A patch of exposed nonpolar side chains bordered by charges poses a double problem: a binder must cover the greasy surface while giving the nearby charged groups either a partner or access to water. The site here, on a Fido domain-containing protein from Deinococci, presents leucine, isoleucine, valine and methionine on helices and a connecting loop, alongside acidic and basic residues.

Target sequence: MDYPTKKYVLELHDDVLEVSEGRPGVAHIGVIESAVSKPVTSLGGEDAYPTFFTKLAAIGYTLAHDHGFSDGNKRTALQVMLNVLEANGFYPDPSDREKVTAAILAAMNLLDVAGLRVTLMLWCGIDPADAEA

Starting minibinder, 77 residues: NEVDIEKAMKILEKLLEEAEESGDPKTKKKLMKRIKKIIKKLFKALRDDPGLTGFFIQTYKLAVRFVELYPEFIDDF

This is the structural model for those sequences.
Amino acid sequence: MDYPTKKYVLELHDDVLEVSEGRPGVAHIGVIESAVSKPVTSLGGEDAYPTFFTKLAAIGYTLAHDHGFSDGNKRTALQVMLNVLEANGFYPDPSDREKVTAAILAAMNLLDVAGLRVTLMLWCGIDPADAEA
Amino acid sequence: NEVDIEKAMKILEKLLEEAEESGDPKTKKKLMKRIKKIIKKLFKALRDDPGLTGFFIQTYKLAVRFVELYPEFIDDF
Repeated sequence: MDYPTKKYVLELHDDVLEVSEGRPGVAHIGVIESAVSKPVTSLGGEDAYPTFFTKLAAIGYTLAHDHGFSDGNKRTALQVMLNVLEANGFYPDPSDREKVTAAILAAMNLLDVAGLRVTLMLWCGIDPADAEA
Repeated sequence: NEVDIEKAMKILEKLLEEAEESGDPKTKKKLMKRIKKIIKKLFKALRDDPGLTGFFIQTYKLAVRFVELYPEFIDDF
């Protein structure tokens, strides 16, 4: 499975701002570095996020909530997750309403890493009960 | 528990139907507040429990209906 690099996340953020005309800039680069490190983050000698969808959800959650950018954090998180899914052979097909609903739930602190994992799998047409994915 | 979750989901669906049929803005806004409160309660009860994934998916679909009904939330994104 291929995970995003810091450079890739920064490039996607530039694209997001170009479309949305938001304020440019990185507020806290350490947040971006933390996000891209989630796939290899260890807890007690094991992966903190043991599956592909959980690793990707952890990346997206960190980007959306920890304010690494001055603007466009949630839109960048969404674009990173969708692009990474496609790059790994998945076919996410959320409607605009489904994407907006996920963003609103995230803003309300109702969509944690576990919930985001389920949402990403649902968008890909994958049974979220699959604990190995 | 699952009985409480199912009851809350049925109430949520009924309130969504009432809001969809309402022509009175004041009534629709009161329903919005109740709907939002139940959505919050459901998602808090459903996170951290893999045995409740089916209820999570159903609640997410009801939340999509809520956003469709109250598009003013979209203006913040």

All structures here are models, and every effect on binding is computed from them rather than measured. Substitutions are always in the binder, and each variant is compared with the parent sequence, meaning the best design up to that point.

Problem: What does E68D, in binder helix 3, do to the interface?

Solution: The variant is predicted to bind far more weakly and is discarded. E68 rests against target R97, and D68 keeps that contact and adds a salt bridge, while binder F77 loses target A107. These changes do not explain so large a decline, but they show that a new salt bridge does not guarantee a better prediction.

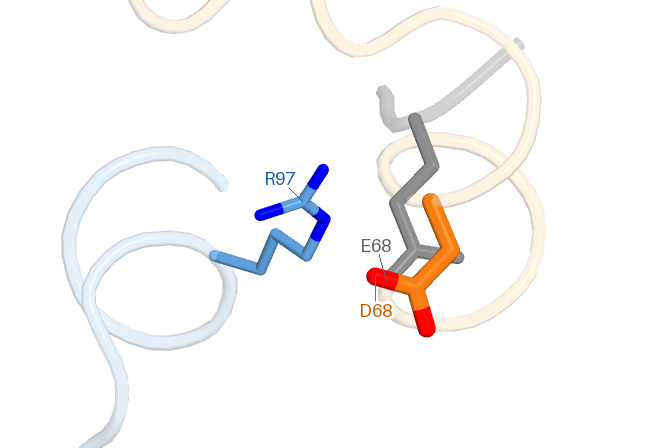
E68D beside target R97, with the old side chain in gray, the new one in orange and the target in blue. Dashes in these pictures mark polar contacts in a single prediction; the text goes by what most predictions agree on, which may be fewer bonds.

Problem: How does A63H+I74V, spanning helices 3 and 4, fare?

Solution: The pair is computed to be strongly unfavorable, and the parent sequence stays. Originally A63 grazes target T101 and I74 lies against target V100, but the variant cannot be placed reliably on the target. A larger, polar histidine may fit poorly, or the shorter valine may give up useful packing; the two effects cannot be separated.

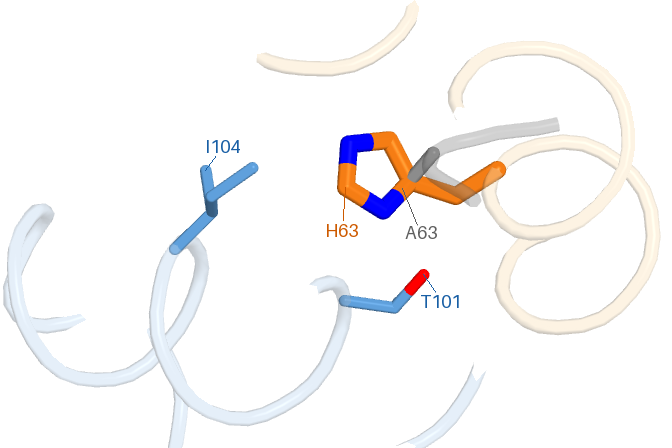
A63H with target T101 and I104.

Problem: What follows from I39E+F73M, in helices 2 and 4?

Solution: Predicted binding is about the same, so neither substitution is kept. I39 only brushes target L105, whereas E39, in a shifted pose, meets target L111 and hydrogen-bonds to the backbone of target D112, near that residue's negative charge. M73 retains the contact with target I104 and adds M108. Binder M32 gains packing while K36 and K40 lose some, so gains and costs may cancel.

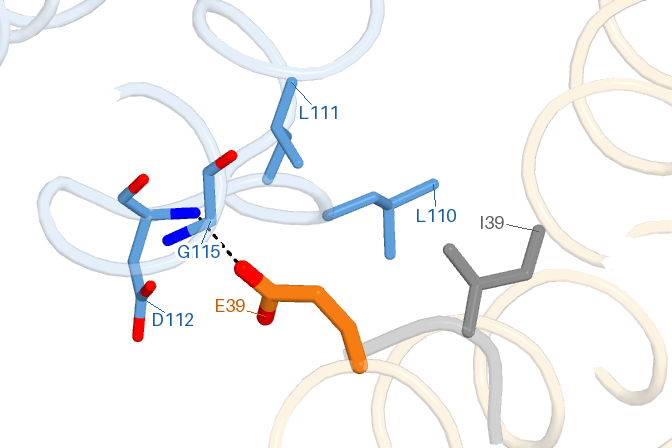
I39E with target L110, L111, D112 and G115, the old binder superimposed on the new pose.

Problem: Does A63I, in helix 3, change the prediction?

Solution: It is computed to be roughly neutral and is not adopted. Isoleucine settles against target T101, which alanine scarcely reaches, but binder V67 loses its own contact there. Contact with target R97 also passes from binder E68 to V64 and R65. The added bulk seems to redistribute interactions without a net gain.

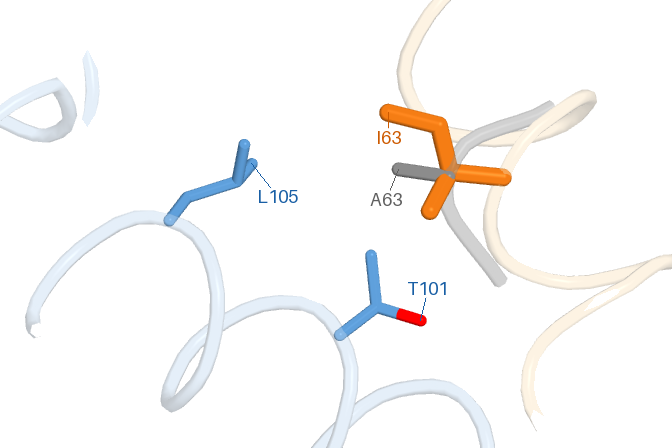
A63I with target T101 and L105.

Problem: What is the effect of F77V at the binder's C terminus?

Solution: The modelled interface deteriorates, and F77 is retained. Phenylalanine lies against target I104 and A107. Valine touches both and also target M108, which binder K36 no longer reaches. The broad aromatic ring may cover this nonpolar patch more fully than valine can, even though valine gains a neighbor.

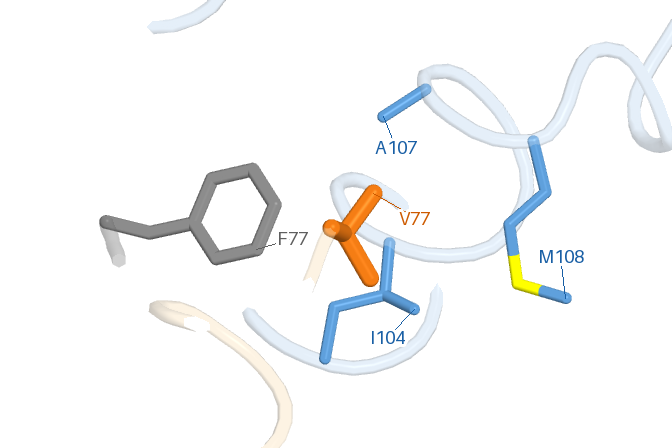
F77V with target I104, A107 and M108, the old binder overlaid on the new pose.

Problem: How does R47Y+F56N, in helices 2 and 3, compare with the parent sequence?

Solution: It is predicted to bind far worse and is dropped. In the parent sequence, R47 hydrogen-bonds to the backbone of target N109 and leans on target D112, while F56 covers target L111, G115 and V118. No dependable binding arrangement emerges for the variant. A polar asparagine on that nonpolar surface is a plausible cause, although losing the arginine could also matter.

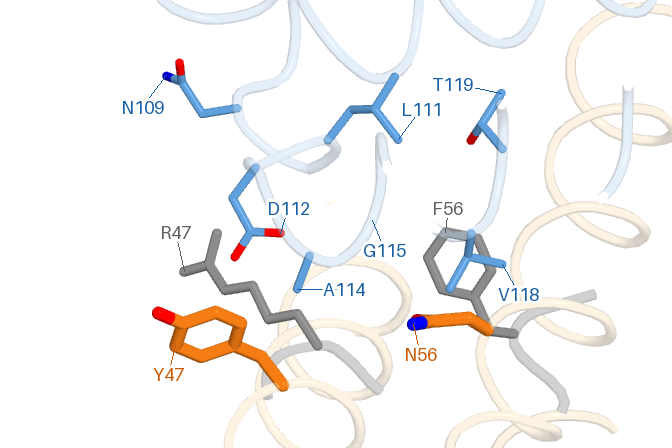
R47Y+F56N among target N109, L111, D112, G115 and V118.

Problem: What happens with F56W, which enlarges the aromatic ring?

Solution: The prediction hardly moves, and the parent sequence stands. Tryptophan covers target L111, G115 and V118 just as phenylalanine does, while binder Y60 loses target T119. There appears to be room for the larger ring but no benefit from it.

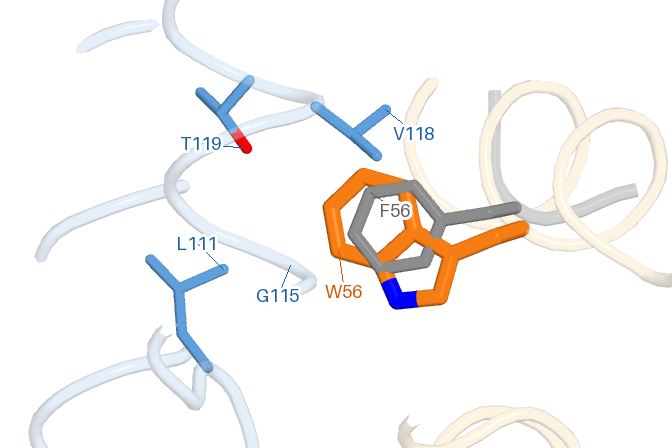
F56W with target L111, G115, V118 and T119.

Problem: What happens with F56L, which puts an aliphatic side chain there?

Solution: This variant is predicted to bind far more tightly and becomes the parent sequence. Of the ring's target partners, leucine keeps only V118. Around it, however, binder F43 gains target L111, binder I57 gains target V118, and binder Y60 trades target L105 for A102. Binder K36 and K40 release target M108. Leucine's shape may let its neighbors settle more favorably, since its own contacts do not account for the gain.

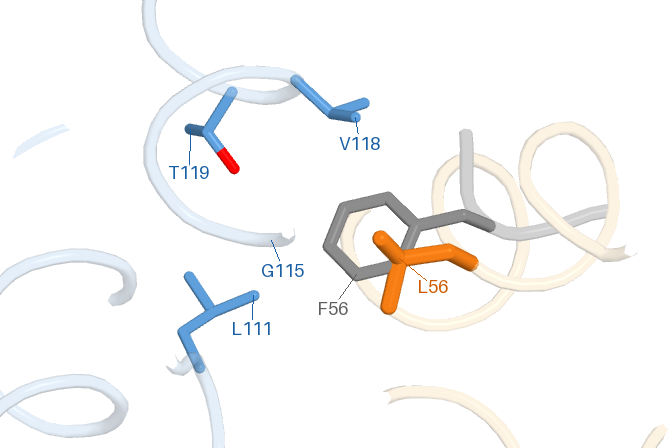
F56L with target L111, G115, V118 and T119.

Problem: How does the interface respond to Y60F+V64E, a turn apart on helix 3?

Solution: The modelled interface improves, and both substitutions join F56L in the parent sequence. F60 stays against target E98, T101 and A102, but gives up tyrosine's packing with target T119 and L122 and its hydrogen bonds to target W123 and the E98 backbone. Like valine, E64 touches target R97 and T101, and it adds a salt bridge to R97, despite lying near the negative target E98. Helix 2 also rearranges its contacts around target L110, and binder R47 loses its hydrogen bond to target N109. The new charge pair may help, as may not having to bury a hydroxyl, but neither substitution is tested alone.

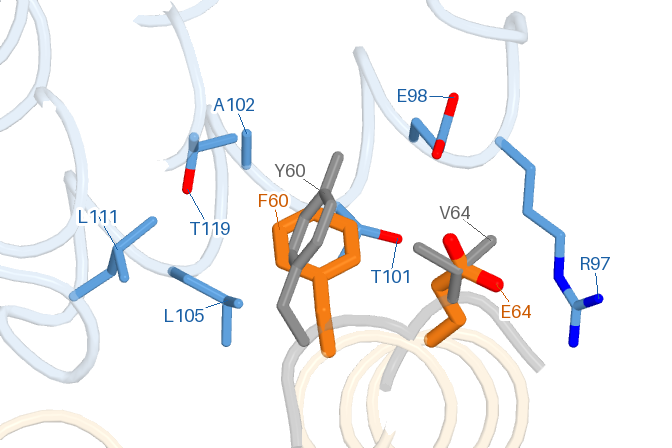
Y60F+V64E among target R97, E98, T101, A102 and T119.

Problem: What does L56Y do in this parent sequence?

Solution: Binding is predicted to be about equal, so L56 stays. Tyrosine keeps the contact with target V118, reaches target L122, and hydrogen-bonds to target T119 and the G115 backbone. Those bonds may just repay the cost of removing its hydroxyl from water. A ring can evidently match leucine in this background, so small size alone is not the rule at position 56.

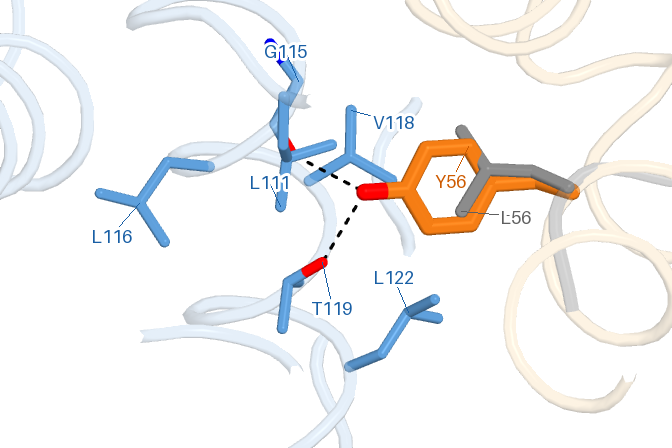
L56Y with target G115, V118, T119 and L122.

Problem: What comes of the charge reversal K36E in helix 2?

Solution: The computed effect is negligible, and K36 remains. Both side chains lie against target M108 and L110, suggesting that this contact relies on the hydrocarbon portion they share more than on the charge at the tip.

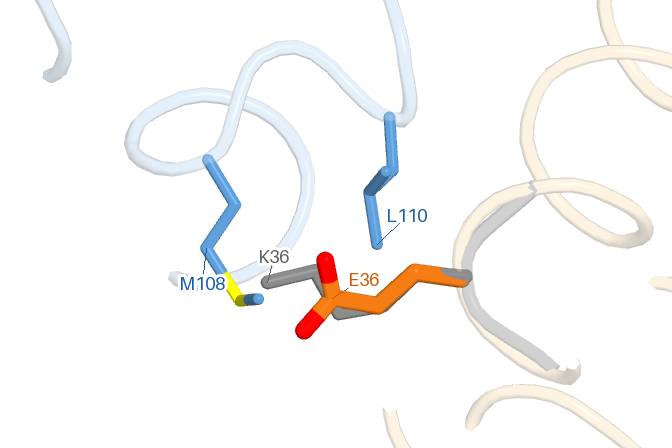
K36E with target M108 and L110.

Problem: How does T53V, early in helix 3, affect predicted binding?

Solution: It makes little difference and is not carried forward. Valine replaces threonine's hydroxyl with a methyl group, keeping the contact with target L122 and adding P128. The two similarly shaped side chains appear to serve equally well.

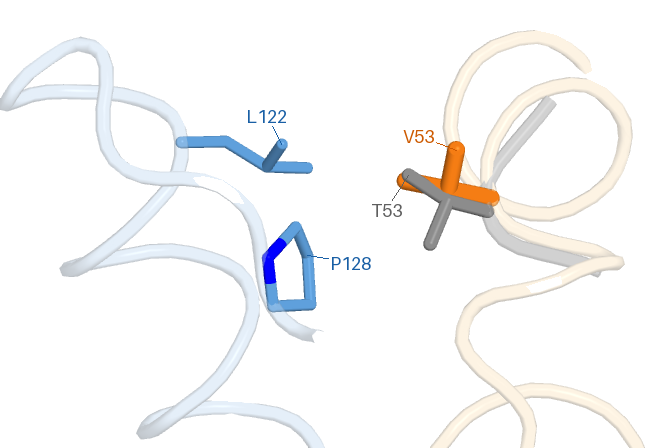
T53V with target L122 and P128.

Problem: What is the result of I5V+F43V, in helices 1 and 2?

Solution: The variant is predicted to bind about as well as the parent sequence, which is kept. Position 5 has no consistent target contact in either form. F43 touches target L105 and L111, while V43 reaches only L111. Binder F60 moves its contacts from target E98 and T101 to L111, perhaps compensating for the missing ring.

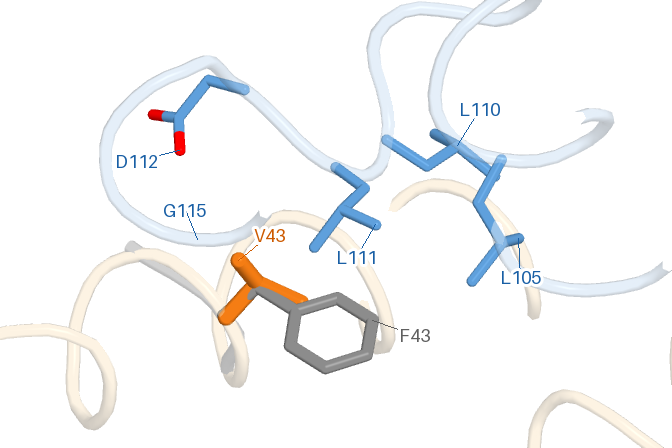
F43V with target L105, L110, L111, D112 and G115.

Problem: How does K40R+F60I, in helices 2 and 3, turn out?

Solution: It is computed to be unfavorable and is set aside. R40 touches target L110 as lysine does. I60, however, leaves the ring's target partners E98, T101 and A102 for L111 and V118, and among other shifts binder R47 loses its packing with target D112 and A114. Loss of aromatic bulk at position 60 is the likelier cause, though K40R cannot be excluded.

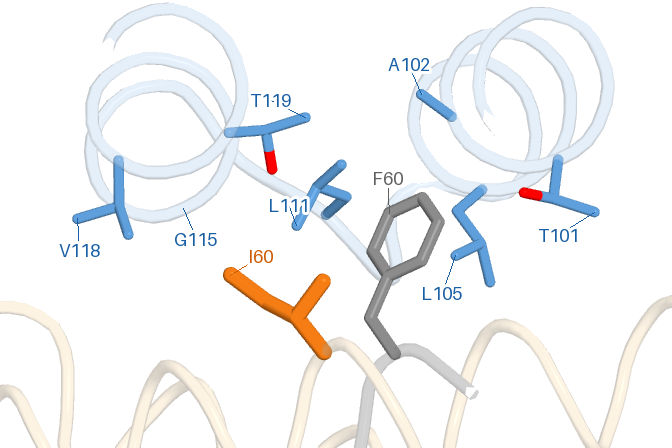
F60I among target T101, A102, L111 and V118.

Problem: What does R34Q+L56Y, in helices 2 and 3, produce?

Solution: The modelled interface is about as good as before, and the parent sequence is unchanged. Neither R34 nor Q34 steadily engages the target. Where leucine touches only target V118, tyrosine adds G115 and L122 and again hydrogen-bonds to target T119 and the G115 backbone. The outcome agrees with that of L56Y alone.

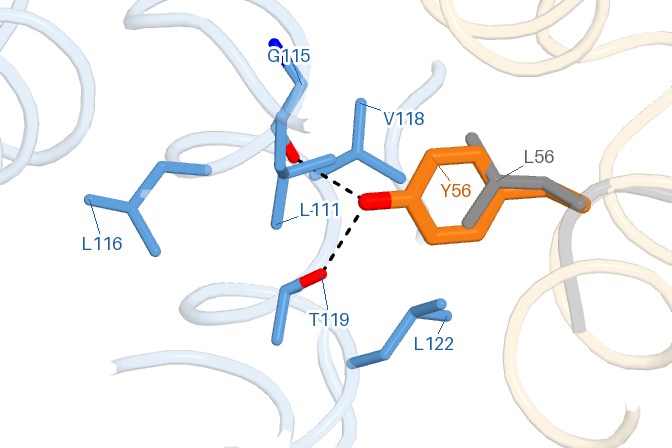
L56Y from R34Q+L56Y, with target G115, V118, T119 and L122.

Problem: What does F43V do by itself?

Solution: It is computed to be essentially neutral, and F43 stays. Valine again keeps target L111 and loses L105, while binder F60 exchanges target E98, T101 and A102 for L111. Since F60 can leave those partners at no evident cost, their loss alone probably does not explain the result for K40R+F60I.

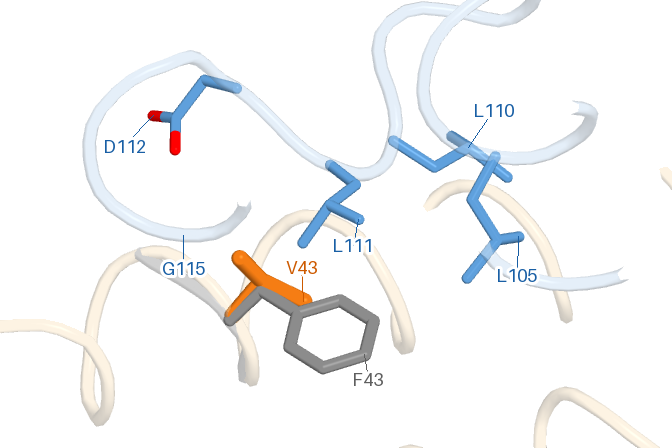
F43V alone, with target L105, L110, L111, D112 and G115.

Problem: What is the consequence of I11K, which adds a charge to helix 1?

Solution: Predicted binding stays level, and the substitution is not kept. Neither side chain makes lasting contact with the target, which probably explains the indifference. Binder F77 loses target A103 without apparent penalty.

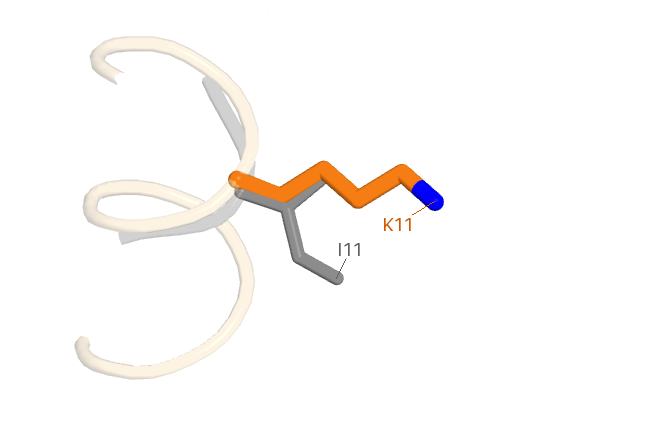
I11K, with no target residue near enough to be drawn.

The best design overall carries F56L+Y60F+V64E. Its interface is modelled with confidence, and it is predicted to bind far better than the starting design.

Final sequence: NEVDIEKAMKILEKLLEEAEESGDPKTKKKLMKRIKKIIKKLFKALRDDPGLTGFLIQTFKLAERFVELYPEFIDDF

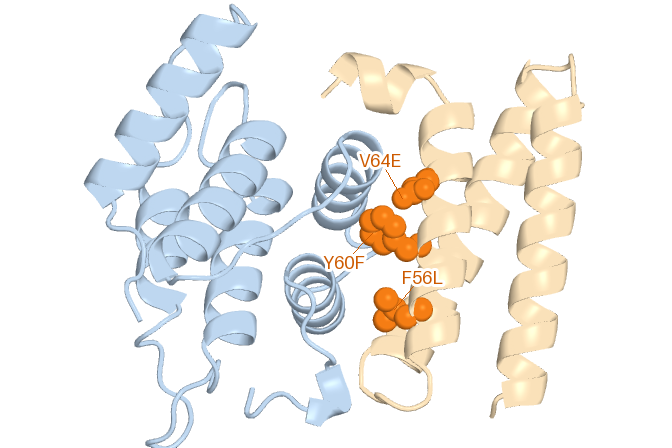
The final complex, with the target in pale blue, the binder in pale orange and the side chains of F56L+Y60F+V64E as orange spheres.

The predictions favor a binder whose helix 3 presents a mostly nonpolar face: L56 on target V118, T53 and I57 on target L122, F60 by target T101 and A102, and V67 on target T101 and I104. Leucine is preferred to phenylalanine at position 56, with tyrosine comparable once F60 and E64 are present, and position 60 appears to prefer an aromatic ring. Binder F73 and F77 extend the cover around target I104. Helix 2 lines the target loop around M108, L110 and L111 and is more forgiving, accepting either charge at position 36 and valine at 43.

Around this core, the best model pairs opposite charges: binder E64 and E68 with target R97, binder R47 with target D112, and binder D76 with target K74. The predictions argue against shortening E68 to aspartate or reducing F77 to valine, and against A63H+I74V, R47Y+F56N and K40R+F60I as pairs. They do not reliably reward extra bulk or extra hydrogen bonds, so a side chain is best judged together with its effect on its neighbors' fit.